# Nanobody design review for a Bacillota class II aldolase/adducin family protein

The target was a class II aldolase/adducin family protein from Bacillota.

Target sequence, possibly a single domain: MDGAHLDGIAASKELPLHLIYYNKSEKIQAVIHTHSIYSTLWSCASHQNSVDCMPKYTPYLKMKLGTIGLIPYASPGSAELFEHFKSAIDKSDGFLLANHGPLVGAQSLMDAFFALEELEESARVAYEITNKLHFNECK

Starting nanobody (VHH) sequence: QLQLVESGGGLVQAGGSMRLSCAASGSISIILMGWHRQAPGKQRELVAAIDEDGTFYDDSVKGRFTISRDNTKNTVYLQMNSLKVEDTAVYYCARLEIFSEVTLVYWGQGTQVTVSS

Predicted complex (target, then binder):
């Protein structure tokens, strides 16, 4: 357990995920993590394409953020989680932490917040379609 | 407007030591500060970080590098010992503003470290 937690950084067990995210691009100035319900639900499902795990029922998520990668489950704050994220950071534009929630970075806090809102709405659409009706993707 | 100014870089022989400094325009006493580096053609990577409660080091530098701070001077240091050619990079100071699960980053301009064989 102790080896999975950072060497004494106490502010948040998941701050290293934010630090790793900032390595992705110098243009990223804000990183947000949440536990929003539909994004979290989608993070709990199995997905074949781990670097682009959100279906394209509408075009808006791809336009606003890009591809969404699924980071394999590991205990919150663990070194294993950080290694999963480090190996995935270059492969997608935003992320779902499996069984945990979304992690998104952008050029500004407002852009990151709006990208998270779009991710949440896209996850909600995907959940409702998957469980209720057959629909065509926008493309 | 927050500013971070790195200094202390230069040319050093492998096996040597160097100390980098990062002077911040505002208080760092309760702020997460970090050092990142970027080698030519590589992505920027986290090297070390420090806040009021502890430190973090990447495995590649553990035991060789030490991060420290002086809150009265608003300055963070990176002591680099047993330097290797692989440590050659531009070193950037980073400051993270933390609001629960939201962070904002501020970067310095960078200082070049070159390790010759």
């Amino acid at each position: 357990m102790d080896g999975a937690h950072l060497d004494g950084i106490a502010a948040s067990k998941e701050l290293p995920l934010h630090l790793i995210y900032y390595n992705k691009s110098e243009k990223i100035q804000a990183v947000i993590h949440t536990h929003s319900i539909y994004s979290t639900l989608w993070s709990c499902a199995s997905h074949q394409n781990s670097v682009d795990c959100m279906p394209k029922y509408t075009p808006y998520l791809k336009m606003k953020l890009g591809t969404i990668g699924l980071i394999p489950y590991a205990s919150p704050g663990s070194a294993e989680l950080f290694e999963h994220f480090k190996s995935a950071i270059d492969k997608s534009d935003g992320f779902l932490l499996a069984n945990h929630g979304p992690l998104v970075g952008a050029q500004s806090l407002m852009d990151a917040f709006f990208a998270l809102e779009e991710l949440e709405e896209s996850a909600r659409v995907a959940y409702e379609i998957t469980n209720k009706l057959h629909f065509n993707e926008c493309k | 407007q927050l500013q971070l100014v790195e200094s202390g870089g230069g040319l050093v022989q492998a096996g040597g030591s160097m100390r980098l400094s990062c002077a911040a325009s505002g208080s760092i006493s309760i702020i997460l500060m970090g050092w990142h580096r970027q080698a030519p053609g590589k992505q920027r990577e986290l090297v070390a970080a420090i806040d009021e409660d502890g430190t973090f080091y990447d495995d590649s530098v553990k035991g060789r590098f030490t991060i420290s701070r002086d809150n009265t001077k608003n300055t963070v240091y990176l002591q680099m010992n047993s330097l290797k050619v692989e440590d050659t990079a531009v070193y950037y100071c980073a400051r993270l503003e933390i609001f629960s699960e939201v962070t904002l980053v501020y970067w310095g301009q960078g200082t070049q470290v070159t390790v010759s064989s």

All structures and binding outcomes described here were computed, and none was checked by experiment.

1. V102A, in the binder's CDR3, improved predicted binding and became the working design. Alanine packed against target I32 just as valine had, which suggested that the extra methyl groups were unnecessary there. Elsewhere, binder L46 gained a backbone hydrogen bond to target N23, while binder E101 stopped packing against target H33.

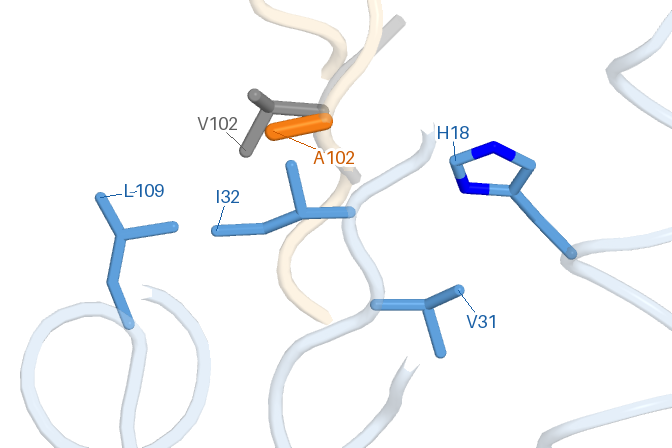
V102A beside target I32 and L109, with the old side chain in gray, the new one in orange and target residues in blue. These views use one predicted model apiece and draw its polar contacts as dashes; the text counts only contacts that most of the models share.

2. G54D, in CDR2, scored below the working design. Glycine had only grazed target G8, whereas aspartate packed against it. The added contact did not explain the decline, though placing a charge there without a partner, or giving up glycine's backbone freedom, may have carried a cost.

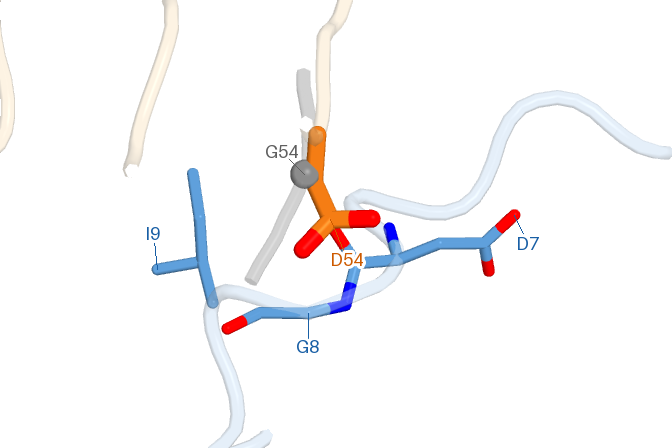
G54D with target D7, G8 and I9.

3. D58E in CDR2, combined with E101H and T103L in CDR3, sharply reduced predicted binding. The variant could not be placed reliably on the target. Previously, binder D58 had formed a salt bridge with target K86, and binder E101 had paired backbones with target H33. Binder T103 had hydrogen-bonded to target H18 and Y22 and to the backbone of target V31. Losing its hydroxyl was a plausible cause, but this variant could not separate the three mutations.

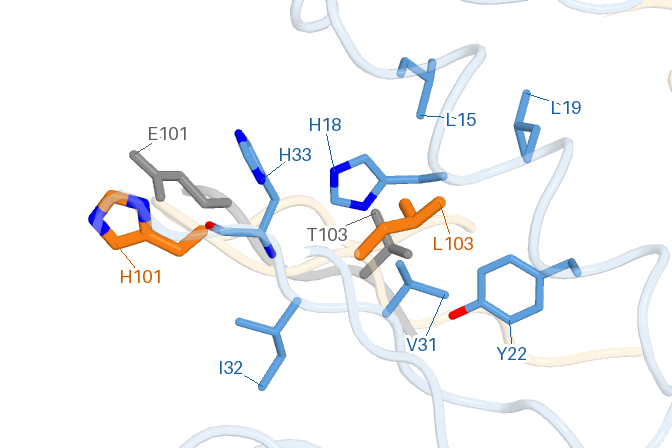
T103L and E101H with target H18, Y22, V31 and H33.

4. With L104D, in CDR3, predicted affinity fell. Leucine had rested against target A30 and L109, but aspartate kept only the A30 contact. Binder F99 began packing against target L109, apparently without making up the loss. This nonpolar patch probably suited a hydrocarbon side chain better than a carboxylate, which is costly to pull out of water.

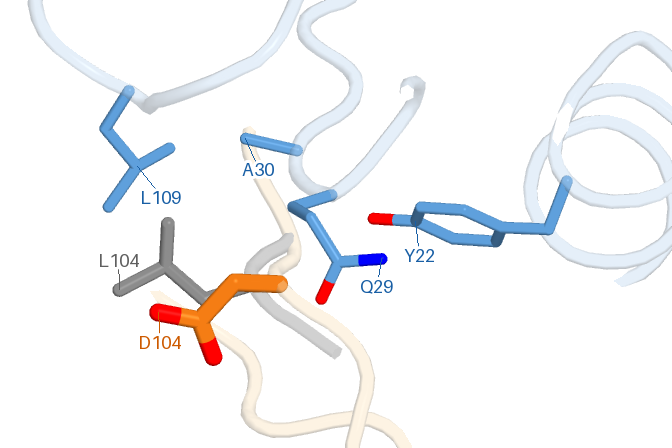
L104D near target A30 and L109.

5. A102Q underperformed the working design in silico. Glutamine retained the contact with target I32 and also reached target L109. Binder E101 regained its packing with target H33, while binder Q43 lost its packing with target N23. The longer reach brought no net benefit, perhaps because a flexible, polar side chain was a poor match for these aliphatic neighbors.

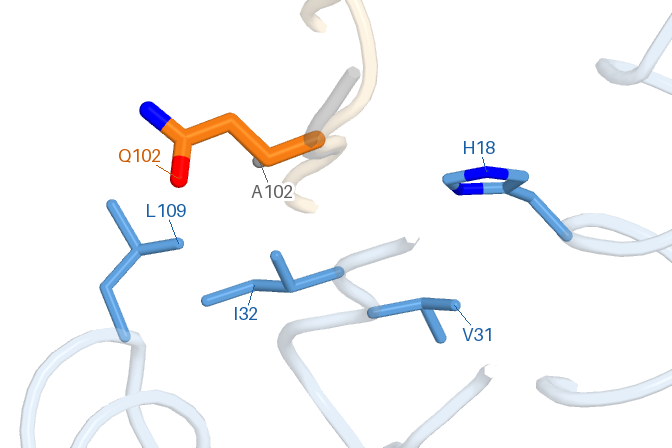
A102Q alongside target I32 and L109.

6. V105F, in CDR3, lowered predicted affinity. Valine had packed against target Y22 and Q29. Phenylalanine kept the backbone hydrogen bond with Q29 but packed against target L19 and Y22, and the binder shifted. Binder L32 lost contact with target L15 and L19, and binder H36 lost its hydrogen bond to target N23. The ring seemed to fit only by displacing other parts of the interface.

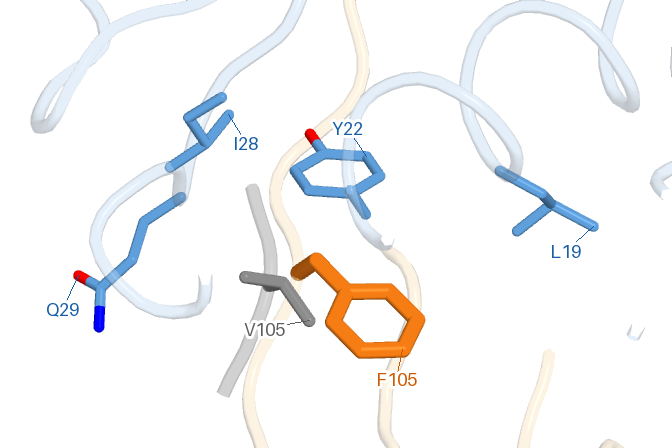
V105F with target L19, Y22 and Q29.

7. D51R and T55I in CDR2, together with L104A in CDR3, scored far below the working design. No dependable model of the complex emerged. Binder D51 and T55 had only brushed target I9, while binder L104 had covered target A30 and L109. Either crowding in CDR2 or the loss of leucine's packing could have contributed, and no single mutation could be blamed.

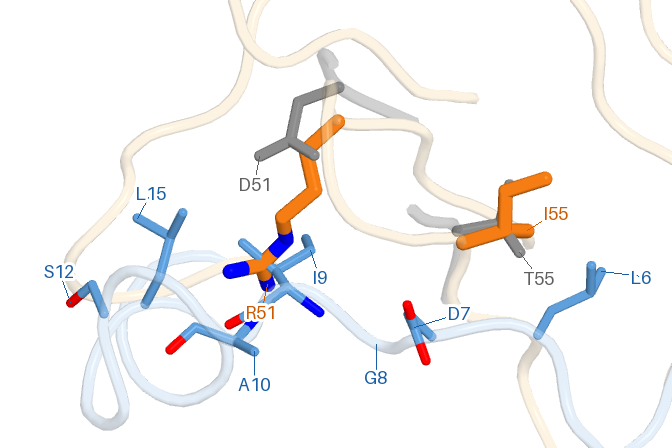
D51R and T55I laid onto the earlier design's pose, near target I9, S12 and L15.

8. V105Q reduced predicted binding. Glutamine preserved the backbone pairing with target Q29 and the packing against target Y22, and it added a backbone hydrogen bond to Y22. However, it no longer packed against Q29. Binder L32 also came away from target L15 and L19, and binder Q43 from target N23. Since an aromatic and a polar replacement had both disturbed binder L32, valine's compact shape probably mattered.

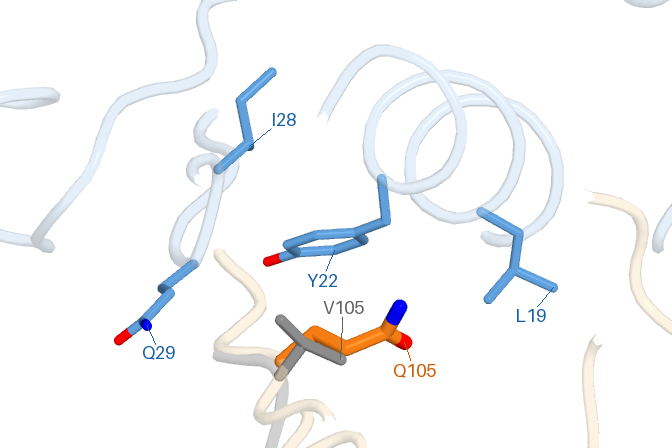
V105Q beside target Y22, I28 and Q29.

9. G54R underperformed in silico. Glycine's marginal contact with target G8 disappeared, and arginine found no consistent partner. With both an acidic and a basic replacement scoring lower, the sign of the charge seemed unlikely to be the issue. The CDR2 loop may have favored glycine's flexibility, although the contacts could not establish that.

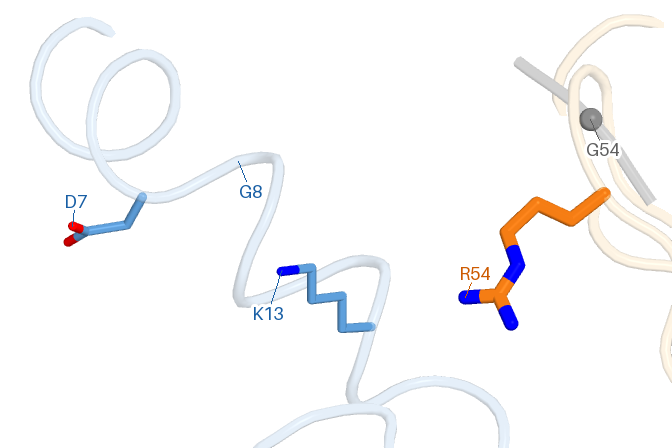
G54R with target D7, G8 and K13.

10. A102T left predicted binding essentially unchanged, and the working design kept alanine. Threonine packed against target I32 as before. Binder E101 and T103 gained packing with target H33 and Y22, respectively, while binder L32 lost target L15 and L19 and binder H36 lost its hydrogen bond to target N23. These changes may have offset each other. Threonine is close to valine in size, so bulk alone did not account for the preferences at this position.

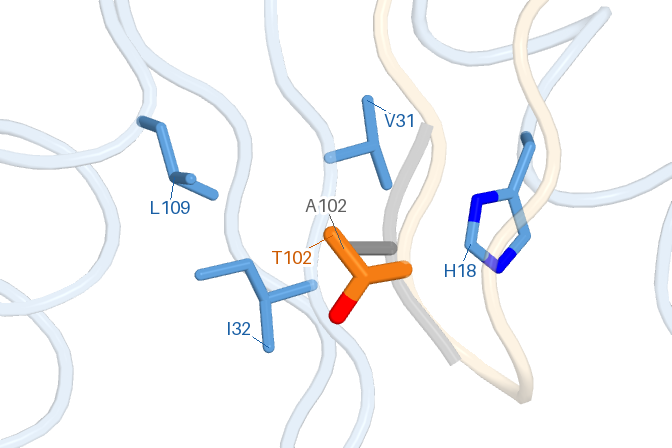
A102T near target V31, I32 and L109.

11. T103M caused a steep fall in predicted affinity. Threonine had packed against target H18 and hydrogen-bonded to both H18 and Y22, while pairing backbones with target V31. With methionine, the binder's placement became uncertain. Because this mutation stood alone, it showed the position's sensitivity directly: the longer side chain lacked a hydroxyl and probably could neither fit the space nor replace the polar bonds.

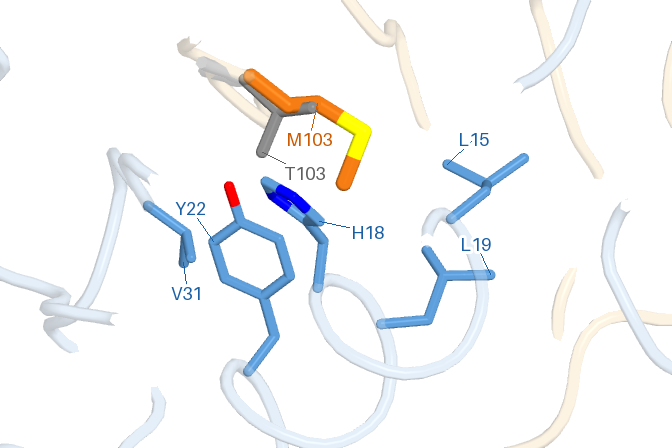
T103M with target H18, Y22 and V31.

12. E101L, A102Y and T103L, at consecutive CDR3 positions, greatly reduced predicted binding. The earlier residues had run along the target strand from V31 to H33, held by backbone hydrogen bonds and by packing against I32. Their replacements yielded no trustworthy arrangement of the two proteins. The result was consistent with a need for binder T103, though the bulky tyrosine or the leucine at 101 could also have contributed.

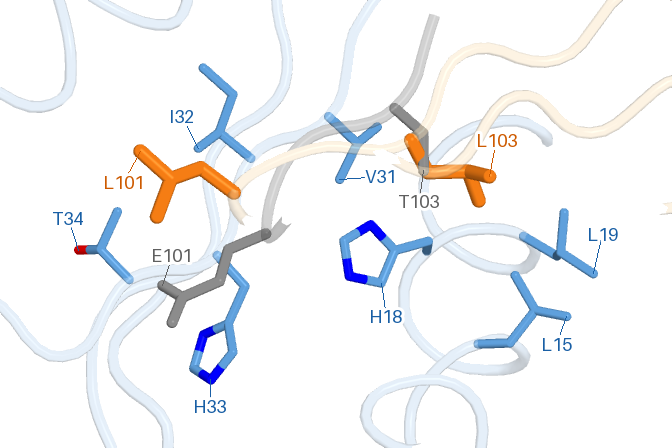
T103L and E101L with target H18, V31, I32 and H33.

13. With E101G, predicted affinity rose, and the mutation joined V102A in the working design. Glycine kept the backbone hydrogen bond with target H33, an interaction that needed no side chain. In the framework, binder H36 gained packing against target L19, and binder R44 against target E26. Removing a charge that had no salt-bridge partner, or loosening the loop, may have let the binder settle more closely.

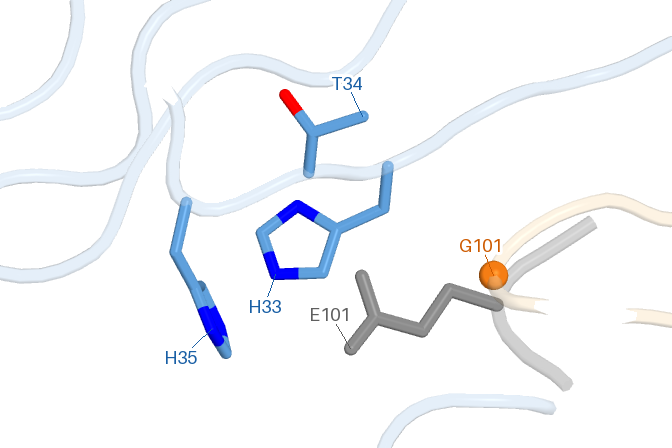
E101G beside target H33, T34 and H35.

14. T103Y scored far below the new working design. The hydrogen bonds from threonine to target H18, Y22 and V31 gave way to a model too uncertain to interpret. Tyrosine also carries a hydroxyl, but at the far end of a large ring. Taken with T103M, this suggested that the site needed a short side chain with its polar group close to the backbone.

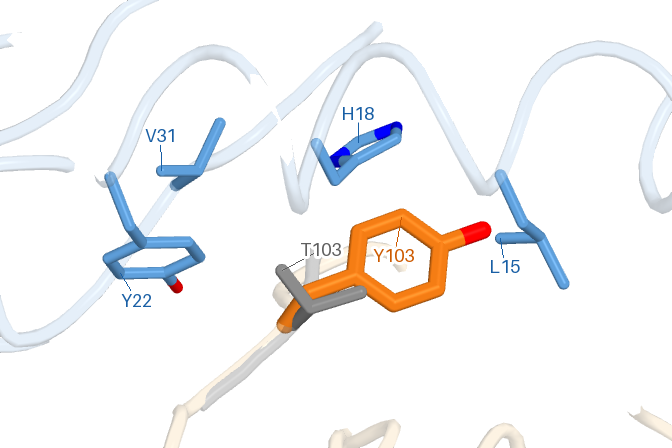
T103Y near target L15, H18, Y22 and V31.

15. D53W, in CDR2, weakened predicted binding. Aspartate had made only glancing contact with target G8, and tryptophan merely skimmed target A10 and A11. The large ring found no pocket, so it probably left nonpolar surface exposed at an edge where aspartate had been comfortably solvated.

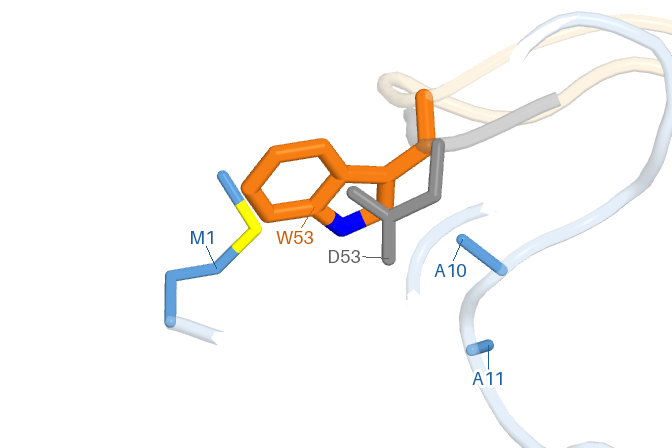
D53W with target M1, A10 and A11.

16. L32V, in CDR1, outperformed the working design in silico and was carried forward. Leucine had contacted target L15 and L19, whereas valine reached only L15. Binder R44 also stopped packing against target E26. These losses did not explain the gain, although a shorter side chain with fewer conformations may have fitted more easily against the target helix.

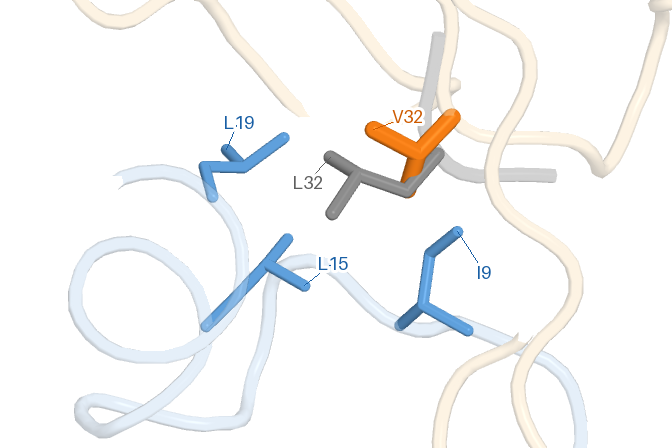
L32V alongside target I9, L15 and L19.

17. D51L and F56Y in CDR2, with I98V in CDR3, improved predicted binding, and all three were kept. Binder D51 had hardly reached target L15, but leucine packed against target P16. Binder Y56 retained phenylalanine's contacts with target P16 and F82 and added a hydrogen bond to target K86. Binder V98 sat against target L15, which isoleucine had only grazed. Binder L46 gained target I20 but lost its backbone hydrogen bond to target N23, and binder H36 lost a hydrogen bond to the backbone of target L19. Closer nonpolar packing and the new hydroxyl were both plausible benefits, but none of the mutations was tested alone.

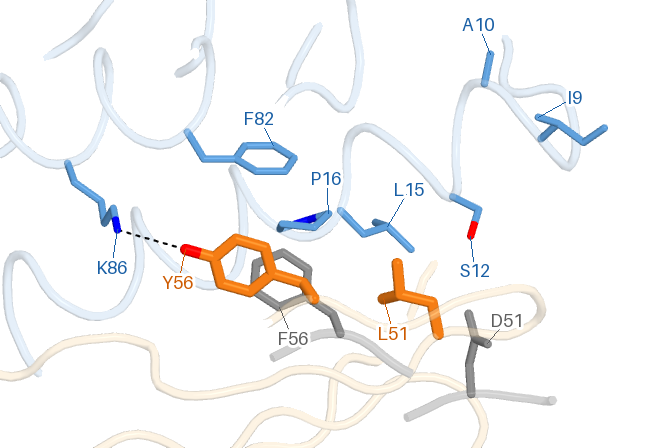
F56Y and D51L with target L15, P16, F82 and K86.

The best design overall combined L32V, D51L, F56Y, I98V, E101G and V102A. It scored far above the starting nanobody, and its interface was predicted with confidence.

Final sequence: QLQLVESGGGLVQAGGSMRLSCAASGSISIIVMGWHRQAPGKQRELVAAILEDGTYYDDSVKGRFTISRDNTKNTVYLQMNSLKVEDTAVYYCARLEVFSGATLVYWGQGTQVTVSS

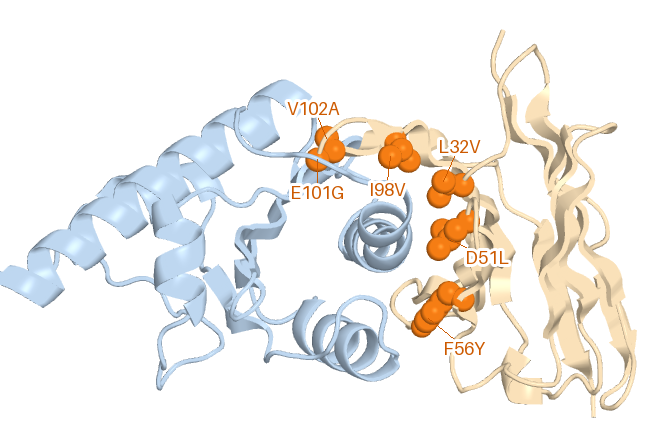
The whole final complex, with the target in pale blue, the binder in pale orange and side chains that differ from the start as orange spheres.

The predictions favored a binder whose CDR3 lay along the target strand from Q29 to H33, pairing backbones through binder positions 101, 103 and 105. Binder T103 was the most sensitive residue tested, with a short, hydroxyl-bearing side chain suited to target H18 and Y22. Around it, the preferred binder residues were glycine at 101, alanine or threonine at 102, leucine at 104 against target A30 and L109, and a compact valine at 105 against target Y22.

On the target's helices, the predictions favored nonpolar packing over L15, P16, L19 and I20, supplied by binder V32, L46, L51, Y56, L96 and V98, although the choices at 51, 56 and 98 were supported only as a group. Polar contacts bordered this patch, with binder H36 engaging target N23 and binder Y56 and D58 engaging target K86. Binder D58 and D59 also lay near the like-charged target E83, a possible repulsion whose cost was not established.

The changes to avoid, according to the predictions, were larger side chains at binder 103 above all, followed by bulkier residues at 105, glutamine at 102 and aspartate at 104. At the CDR2 edge, they favored glycine over a charged residue at 54, and aspartate over tryptophan at 53, where the final design made a hydrogen bond to target S12.